# Editing a nanobody against a Trichosporon asahii protein

Target sequence: MADPSSSGSGPRQLPVNLFTRSDSYAIPQSTYFIPADWRRFQLSELINKVLGHGGDSGVAPVPFDFVVEGEVLRGSLENWVKRHRGDDEETAISIEYMQSVMPPTEAGRWEQEDWVSGISLQRKG

Starting nanobody (VHH) sequence: EVQLVESGGGLVQPGGSLRLSCAASGFTIDDYAIAWFRQAPGKEREGVSGIWPLFDSPYYADSVKGRFTISSDNAKNTVYLQMNSLRPEDTAVYYCARVPLLGPRLNDPSYVDYWGKGTLVTVSS

A model of the two together, with the target as the first chain:
Amino acid sequence: MADPSSSGSGPRQLPVNLFTRSDSYAIPQSTYFIPADWRRFQLSELINKVLGHGGDSGVAPVPFDFVVEGEVLRGSLENWVKRHRGDDEETAISIEYMQSVMPPTEAGRWEQEDWVSGISLQRKG
Amino acid sequence: EVQLVESGGGLVQPGGSLRLSCAASGFTIDDYAIAWFRQAPGKEREGVSGIWPLFDSPYYADSVKGRFTISSDNAKNTVYLQMNSLRPEDTAVYYCARVPLLGPRLNDPSYVDYWGKGTLVTVSS
């Protein structure tokens, strides 16, 4: 079915409440408006920017994962809204963020000696 | 001090092209969204295009999609609006605007916290 409300009059922005259980990663509590087509990557970069990570700060960006009202975010926010709210884009979405369970350092370390020697020959290029 | 300086406006014939520049100073465009608005005589100020430079995430109003291209040069702290296939209805004063990265909707002029002085674009044979 056609979706006339998405005809491209500009980025749709969704109201979100972002929170975390880690005091060190907390940002000011408020309702924020963010583009509906953003995914985990843009959200993670946004959180790091607000926390002052990266750039000249001396603090490396932290990879974050997001849980949207109990469900791990796999696609875009608009995909989640369509599945759970239909056409209701006005009700704020509660999103918990947390440091990724598999940070690059840990994942890379346990894979390096066995996994890499077996996998690296299969790169698609 | 925060400043937004537009340039590149002028008189052009229908079907012609112009490139507008918005040079920002007093802040880093990576920390904000930057938008172009326009106001034709006797009309309301309307959003034309915008970008989140940190994410290279562009937005276009339907009336300009496919004809206008927004881009940023983050190293020069400058946003550009390439306007192709110009029409008489594109005649307006074009304003560069700074919009908070999180918070108010991008295309709502009431949430702009700094406006440029505007540059006139006239499309006339």

The target was a chromosome organization and biogenesis-related protein from Trichosporon asahii var. asahii. Its site combined helical residues (F41, Q42, E45, L46, K49, V50), strand residues (Q13, L18, Y32 to P35) and loop residues such as P11, I27 and W38.

All structures and binding changes were computed predictions, not measurements. Numbering is sequential along each chain and follows no antibody scheme. Below, residues belong to the binder unless assigned to the target, and CDR1 to CDR3 are its binding loops.

## D31H/L54R

These edits replaced D31 in CDR1 and L54 in CDR2, whose contacts were unknown because the starting design could not be placed reliably on the target. The mutant's predicted grip loosened. It could not be placed either, so no contact explained the loss.

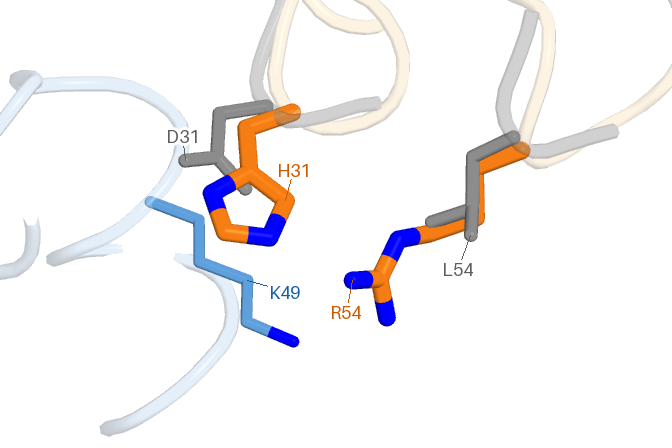
D31H/L54R near target K49, with the old binder laid onto the new pose (old side chains gray, new ones orange, target residues blue). Here and below, any dashes link polar atoms that lie close in one sampled model; some don't hold up in repeat predictions, and the text doesn't count them.

## L106N

In CDR3, L106, also without known contacts, became a polar asparagine. L106N appeared to impair predicted binding. The pose stayed uncertain, leaving the cause open, and the starting design was retained.

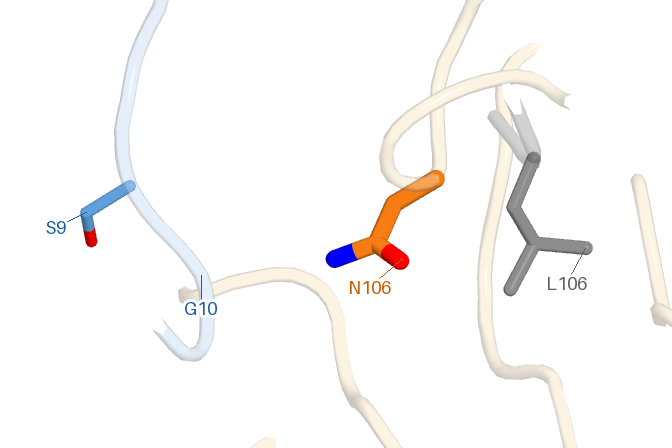
L106N near target S9 and G10, with the old binder laid onto the new pose.

## D30S/F55L

The binder lost a negative charge at D30 in CDR1 and an aromatic ring at F55 in CDR2, neither with established partners. What followed was a large enhancement of predicted binding, and both edits were kept.

A defined pose emerged, with L55 against target W38, Q42 and E45, and S30 grazing target K49. Leucine may have fitted beside the helix better than a ring, though neither edit was tested alone.

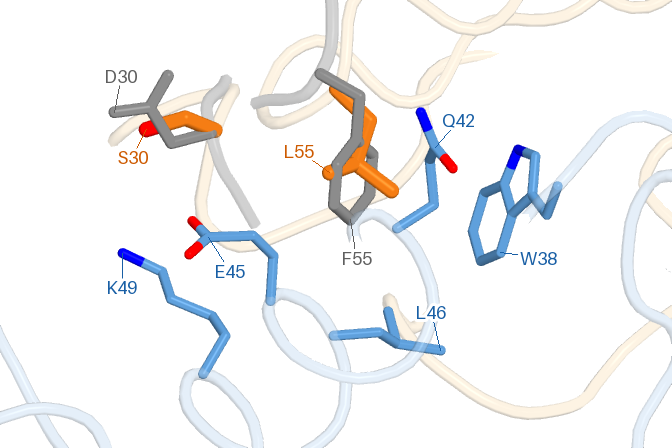
D30S/F55L with target W38, Q42, E45, L46 and K49.

## P104R/R105P

This mutant swapped two CDR3 neighbours: P104, which brushed target Q13 and F33, and R105, which rested on target F33. Relative to the best design so far, predicted binding deteriorated sharply. No reliable pose remained. Proline restricts the backbone, so moving it may have reshaped the loop.

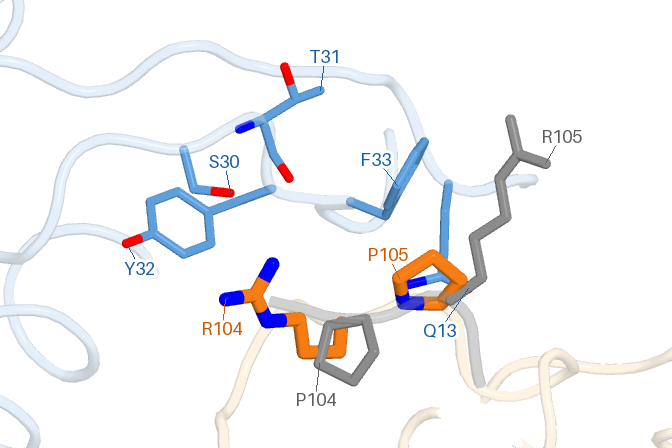
P104R/R105P laid onto the earlier pose, with target Q13, Y32 and F33.

## L102M

Methionine replaced L102 of CDR3, which sat among target I27, Y32, L46 and V50. The modelled grip loosened greatly, and the pose became uncertain. Both side chains are hydrophobic, so this patch may have required leucine's branched shape as well.

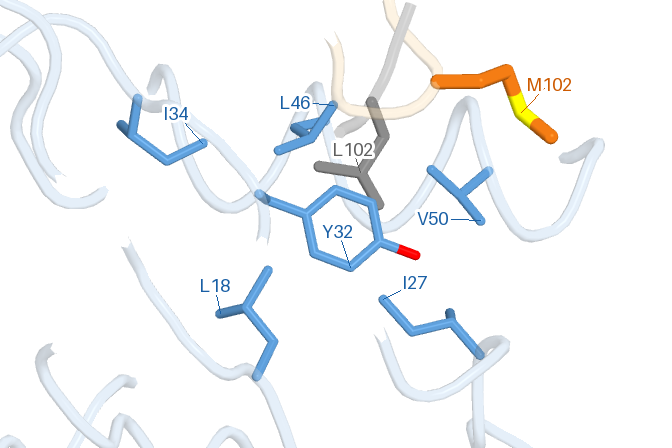
L102M with target L18, I27, Y32, I34, L46 and V50.

## L106S

L106, now hydrogen-bonded through its backbone to target Q13, became serine. L106S appeared to impair predicted binding severely, leaving no dependable pose. Serine has the same backbone groups, so that bond alone did not explain the loss. Together with L106N, the result suggested a need for nonpolar bulk here.

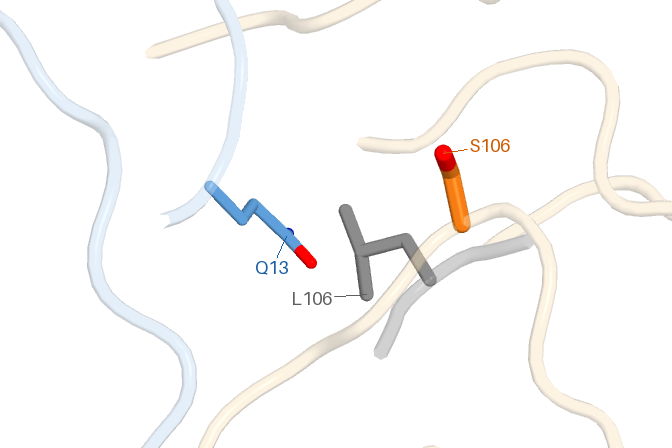
L106S with target Q13.

## S30T/L101Y

The binder was changed at S30, which grazed target K49, and at L101 in CDR3, which lay against target L46 and K49. A large impairment of predicted binding followed, and the mutant could not be placed reliably. Tyrosine may have crowded the helix, although threonine's share was unknown.

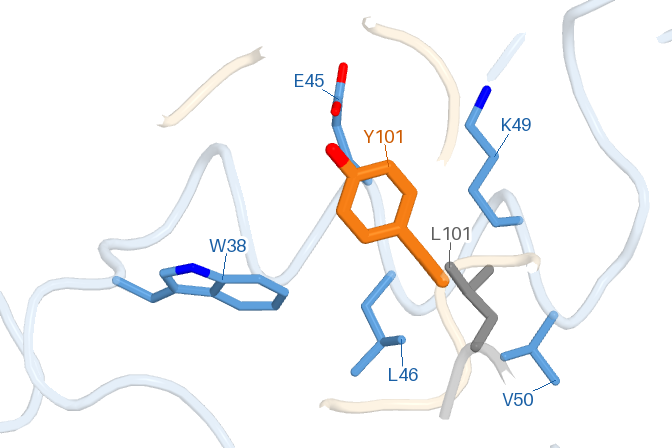
L101Y with target W38, E45, L46, K49 and V50.

## R105L

Leucine replaced R105, which rested on target F33. Compared with the best design so far, still D30S/F55L, computed binding deteriorated greatly. The pose became unresolved. Arginine's reach and charged, flat tip can suit an aromatic neighbour, and leucine probably could not substitute for them.

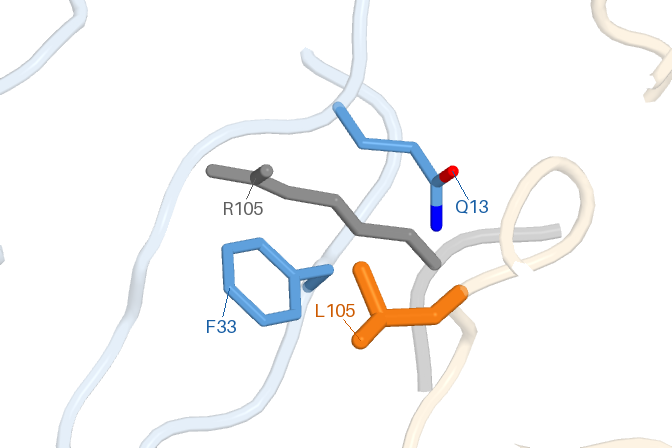
R105L laid onto the earlier pose, with target Q13 and F33.

## W52Y

In CDR2, W52 lay against target P35 and W38 and was changed to tyrosine. The predicted grip tightened greatly, and W52Y was carried forward.

Y52 touched the same two residues, so the contacts did not explain the gain. Perhaps the smaller ring fitted that surface more comfortably.

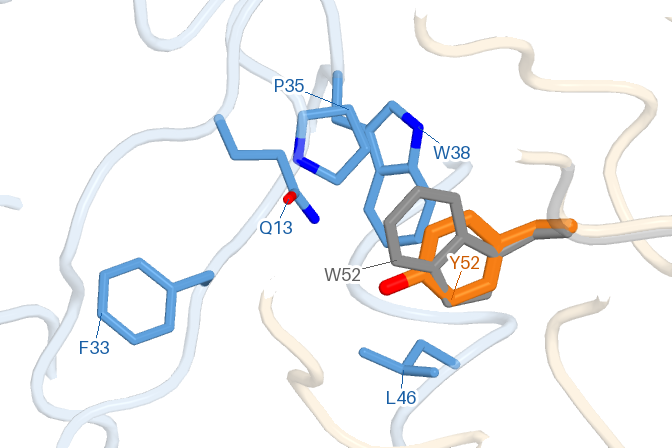
W52Y with target Q13, F33, P35, W38 and L46.

## Y59L/Y111A

Two tyrosines were replaced: Y59 in CDR2, touching target P11, and Y111 in CDR3, touching target F33. Y59L/Y111A appeared to improve predicted binding greatly, and this mutant became the best design so far.

L59 reached target P11, Q13 and P35, while A111 made no lasting contact. Y52 gained a hydrogen bond to target Q13, L54 met target E45, and L101 met target V50. In exchange, D31 lost its packing against target K49, L102 its contact with target I27, and P104 its backbone hydrogen bond to target Q13. Removing bulk may have let the interface resettle, but neither edit could be credited separately.

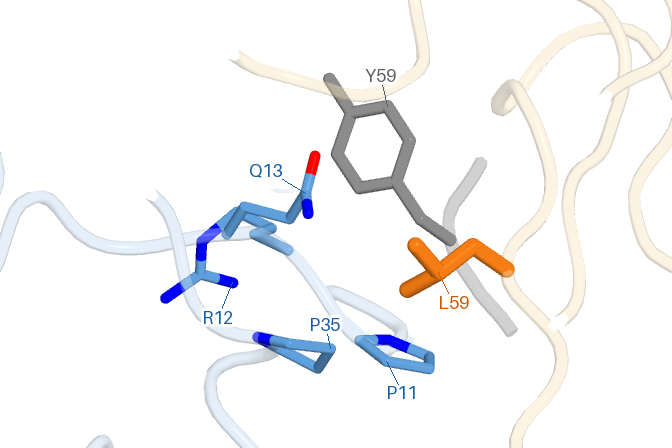
Y59L with target P11, R12, Q13 and P35.

## L59W

The binder received tryptophan in place of L59, which spanned target P11, Q13 and P35. The predicted consequence was impaired binding. W59 retained only target P11, just as tyrosine had touched only that residue, suggesting that aromatic rings fitted this corner less well than leucine.

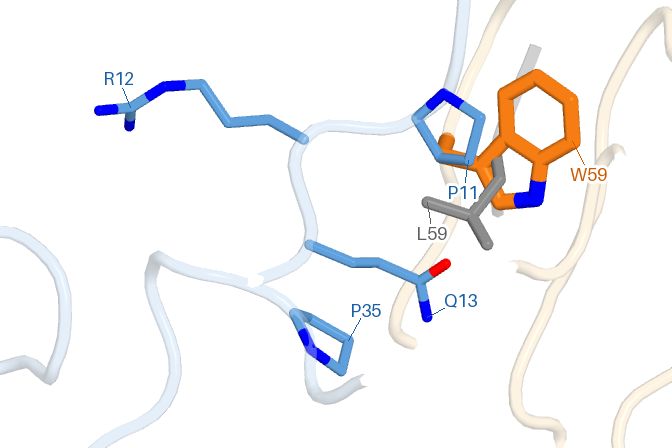
L59W with target P11, R12, Q13 and P35.

## S30W/L59Q

This mutant enlarged S30, at the edge of target K49, and put a polar residue in place of L59, against target P11, Q13 and P35. Relative to the best design so far, predicted binding deteriorated sharply.

W30 still only grazed target K49, and Q59 kept only target P35. Two helix contacts also disappeared: L54 with target E45, and L101 with target V50. Glutamine may have suited the nonpolar prolines poorly, though tryptophan could have contributed.

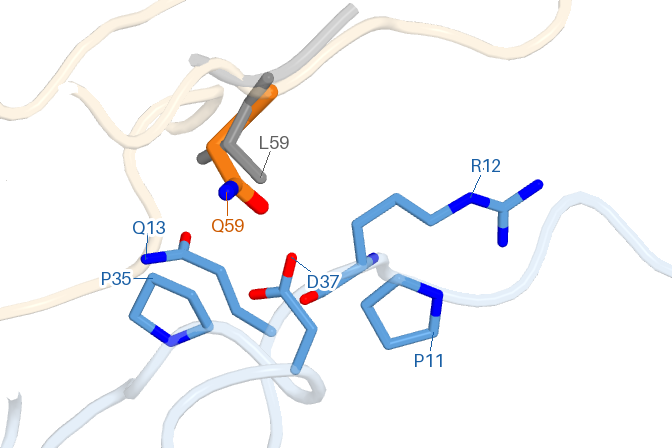
L59Q with target P11, R12, Q13, P35 and D37.

## Y52W/L55F

These edits restored two starting residues. Y52 had hydrogen-bonded to target Q13 and touched target P35 and W38, while L55 had met target W38, Q42 and E45. The modelled grip loosened.

W52 kept the packing but lost the hydrogen bond. F55 added target F41 and L102 added target L18, yet L59 left target P35 and the same two helix contacts vanished. The larger rings may have displaced their neighbours.

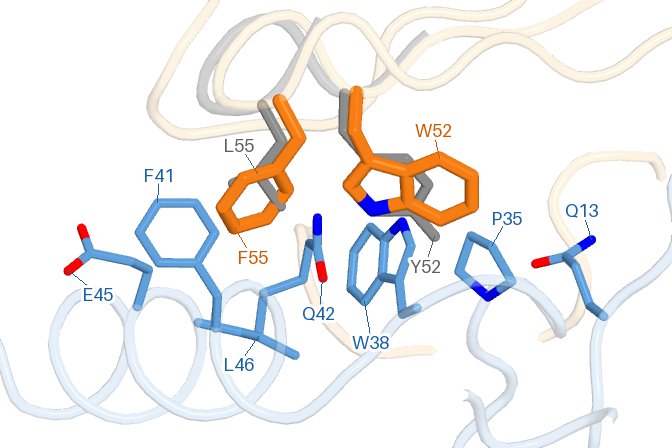
Y52W/L55F with target Q13, P35, W38, F41, Q42 and E45.

## L55Y/G103E

Tyrosine replaced L55, against target W38, Q42 and E45, and glutamate replaced G103 in CDR3, whose backbone hydrogen-bonded to that of target F33. The pair appeared to impair predicted binding severely. No trustworthy pose remained. Close backbone pairing may have left no room for glutamate, but the ring at 55 was also a possible cause.

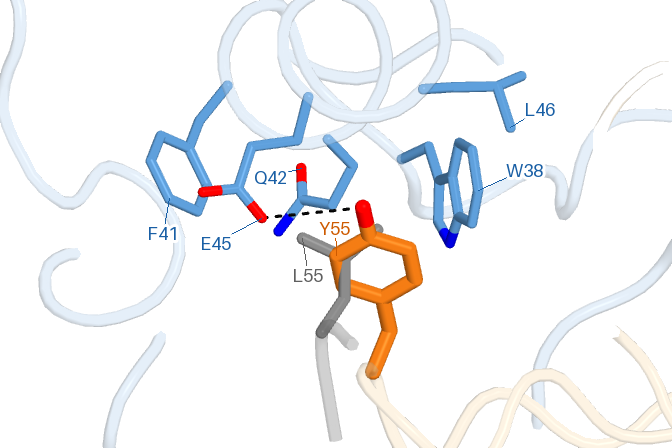
L55Y with target W38, F41, Q42, E45 and L46.

## L102G/R105I

The binder was changed at L102, which contacted target Y32, L46 and V50, and at R105, which lay on target F33 and hydrogen-bonded to the backbone of target Q13. What followed was a large predicted impairment.

G102 lost the hydrophobic contacts and took over G103's backbone bond to target F33. I105 touched target Q13 and bonded to it through its own backbone, P104 settled on target F33, and L54 and L101 lost target E45 and V50, respectively. The rearranged contacts probably could not compensate for the two original side chains.

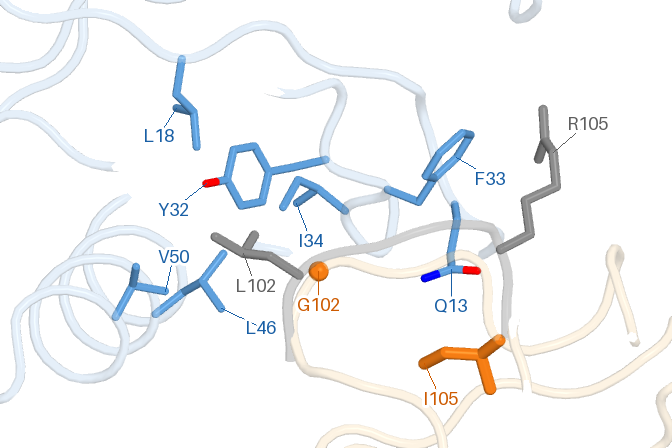
L102G/R105I with target Q13, Y32, F33, L46 and V50.

## S30A

Alanine removed the hydroxyl of S30, which only skimmed target K49. Predicted binding persisted about unchanged, and the best design so far kept serine. A30 made the same glancing contact, suggesting that the hydroxyl contributed little.

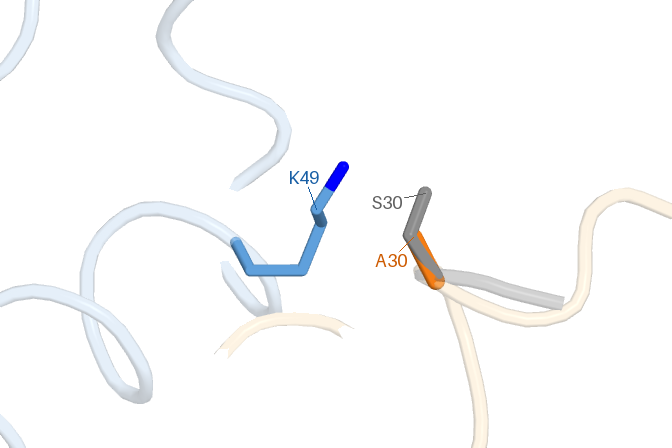
S30A with target K49.

## L55F/R105N

Phenylalanine replaced L55, beside target W38, Q42 and E45, and asparagine replaced R105, which engaged target F33 and the backbone of target Q13. The predicted grip loosened greatly.

F55 kept leucine's partners, while N105 kept target F33 but lost the hydrogen bond. L54 and L101 again lost target E45 and V50. Asparagine was perhaps too short, although its effect could not be separated from the ring's.

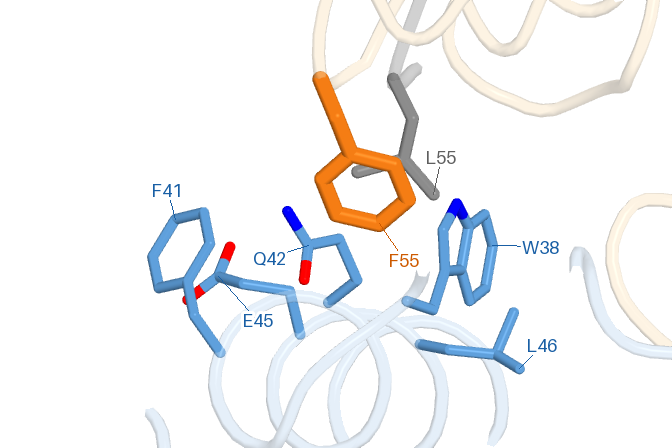
L55F with target W38, F41, Q42, E45 and L46.

## D30S/W52Y/F55L/Y59L/Y111A

The best design overall carried these five edits. It had a confidently modelled interface and far better predicted binding than the start.

Final sequence: EVQLVESGGGLVQPGGSLRLSCAASGFTISDYAIAWFRQAPGKEREGVSGIYPLLDSPLYADSVKGRFTISSDNAKNTVYLQMNSLRPEDTAVYYCARVPLLGPRLNDPSAVDYWGKGTLVTVSS

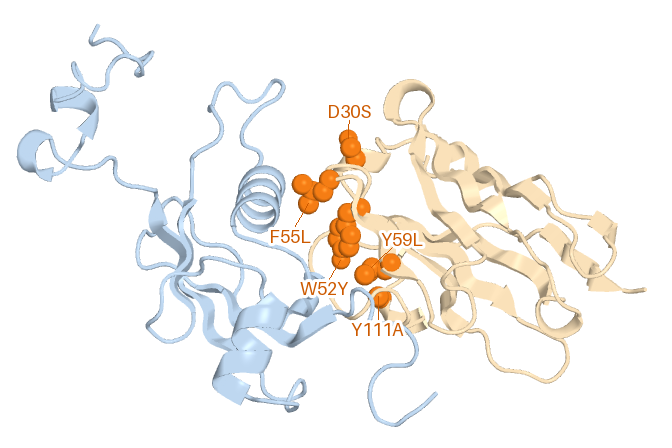
The whole final complex, with the target pale blue, the binder pale orange and side chains differing from the start as orange spheres.

## What this target wanted from a binder

In CDR3, the predictions favored leucines at 101 and 102 against the hydrophobic patch around target L46 and V50. They also favored glycine at 103, paired with the backbone of target F33, a long arginine at 105 spanning target F33 and Q13, and leucine at 106 beside target Q13.

In CDR2, they favored moderate size: tyrosine at 52 to cover target P35 and W38 while bonding to target Q13, and leucines at 55 and 59, although 55 was never edited alone. Completing the modelled interface were L54 against the helix, S57 hydrogen-bonded to target W38, and a salt bridge from D31 to target K49. Position 30 accepted serine or alanine.

The predictions argued against tryptophan at 52 or 59, methionine at 102, leucine at 105 and small polar residues at 106. Combined edits also cast doubt on rings at 55 or 101, a side chain at 103 and moving the CDR3 proline.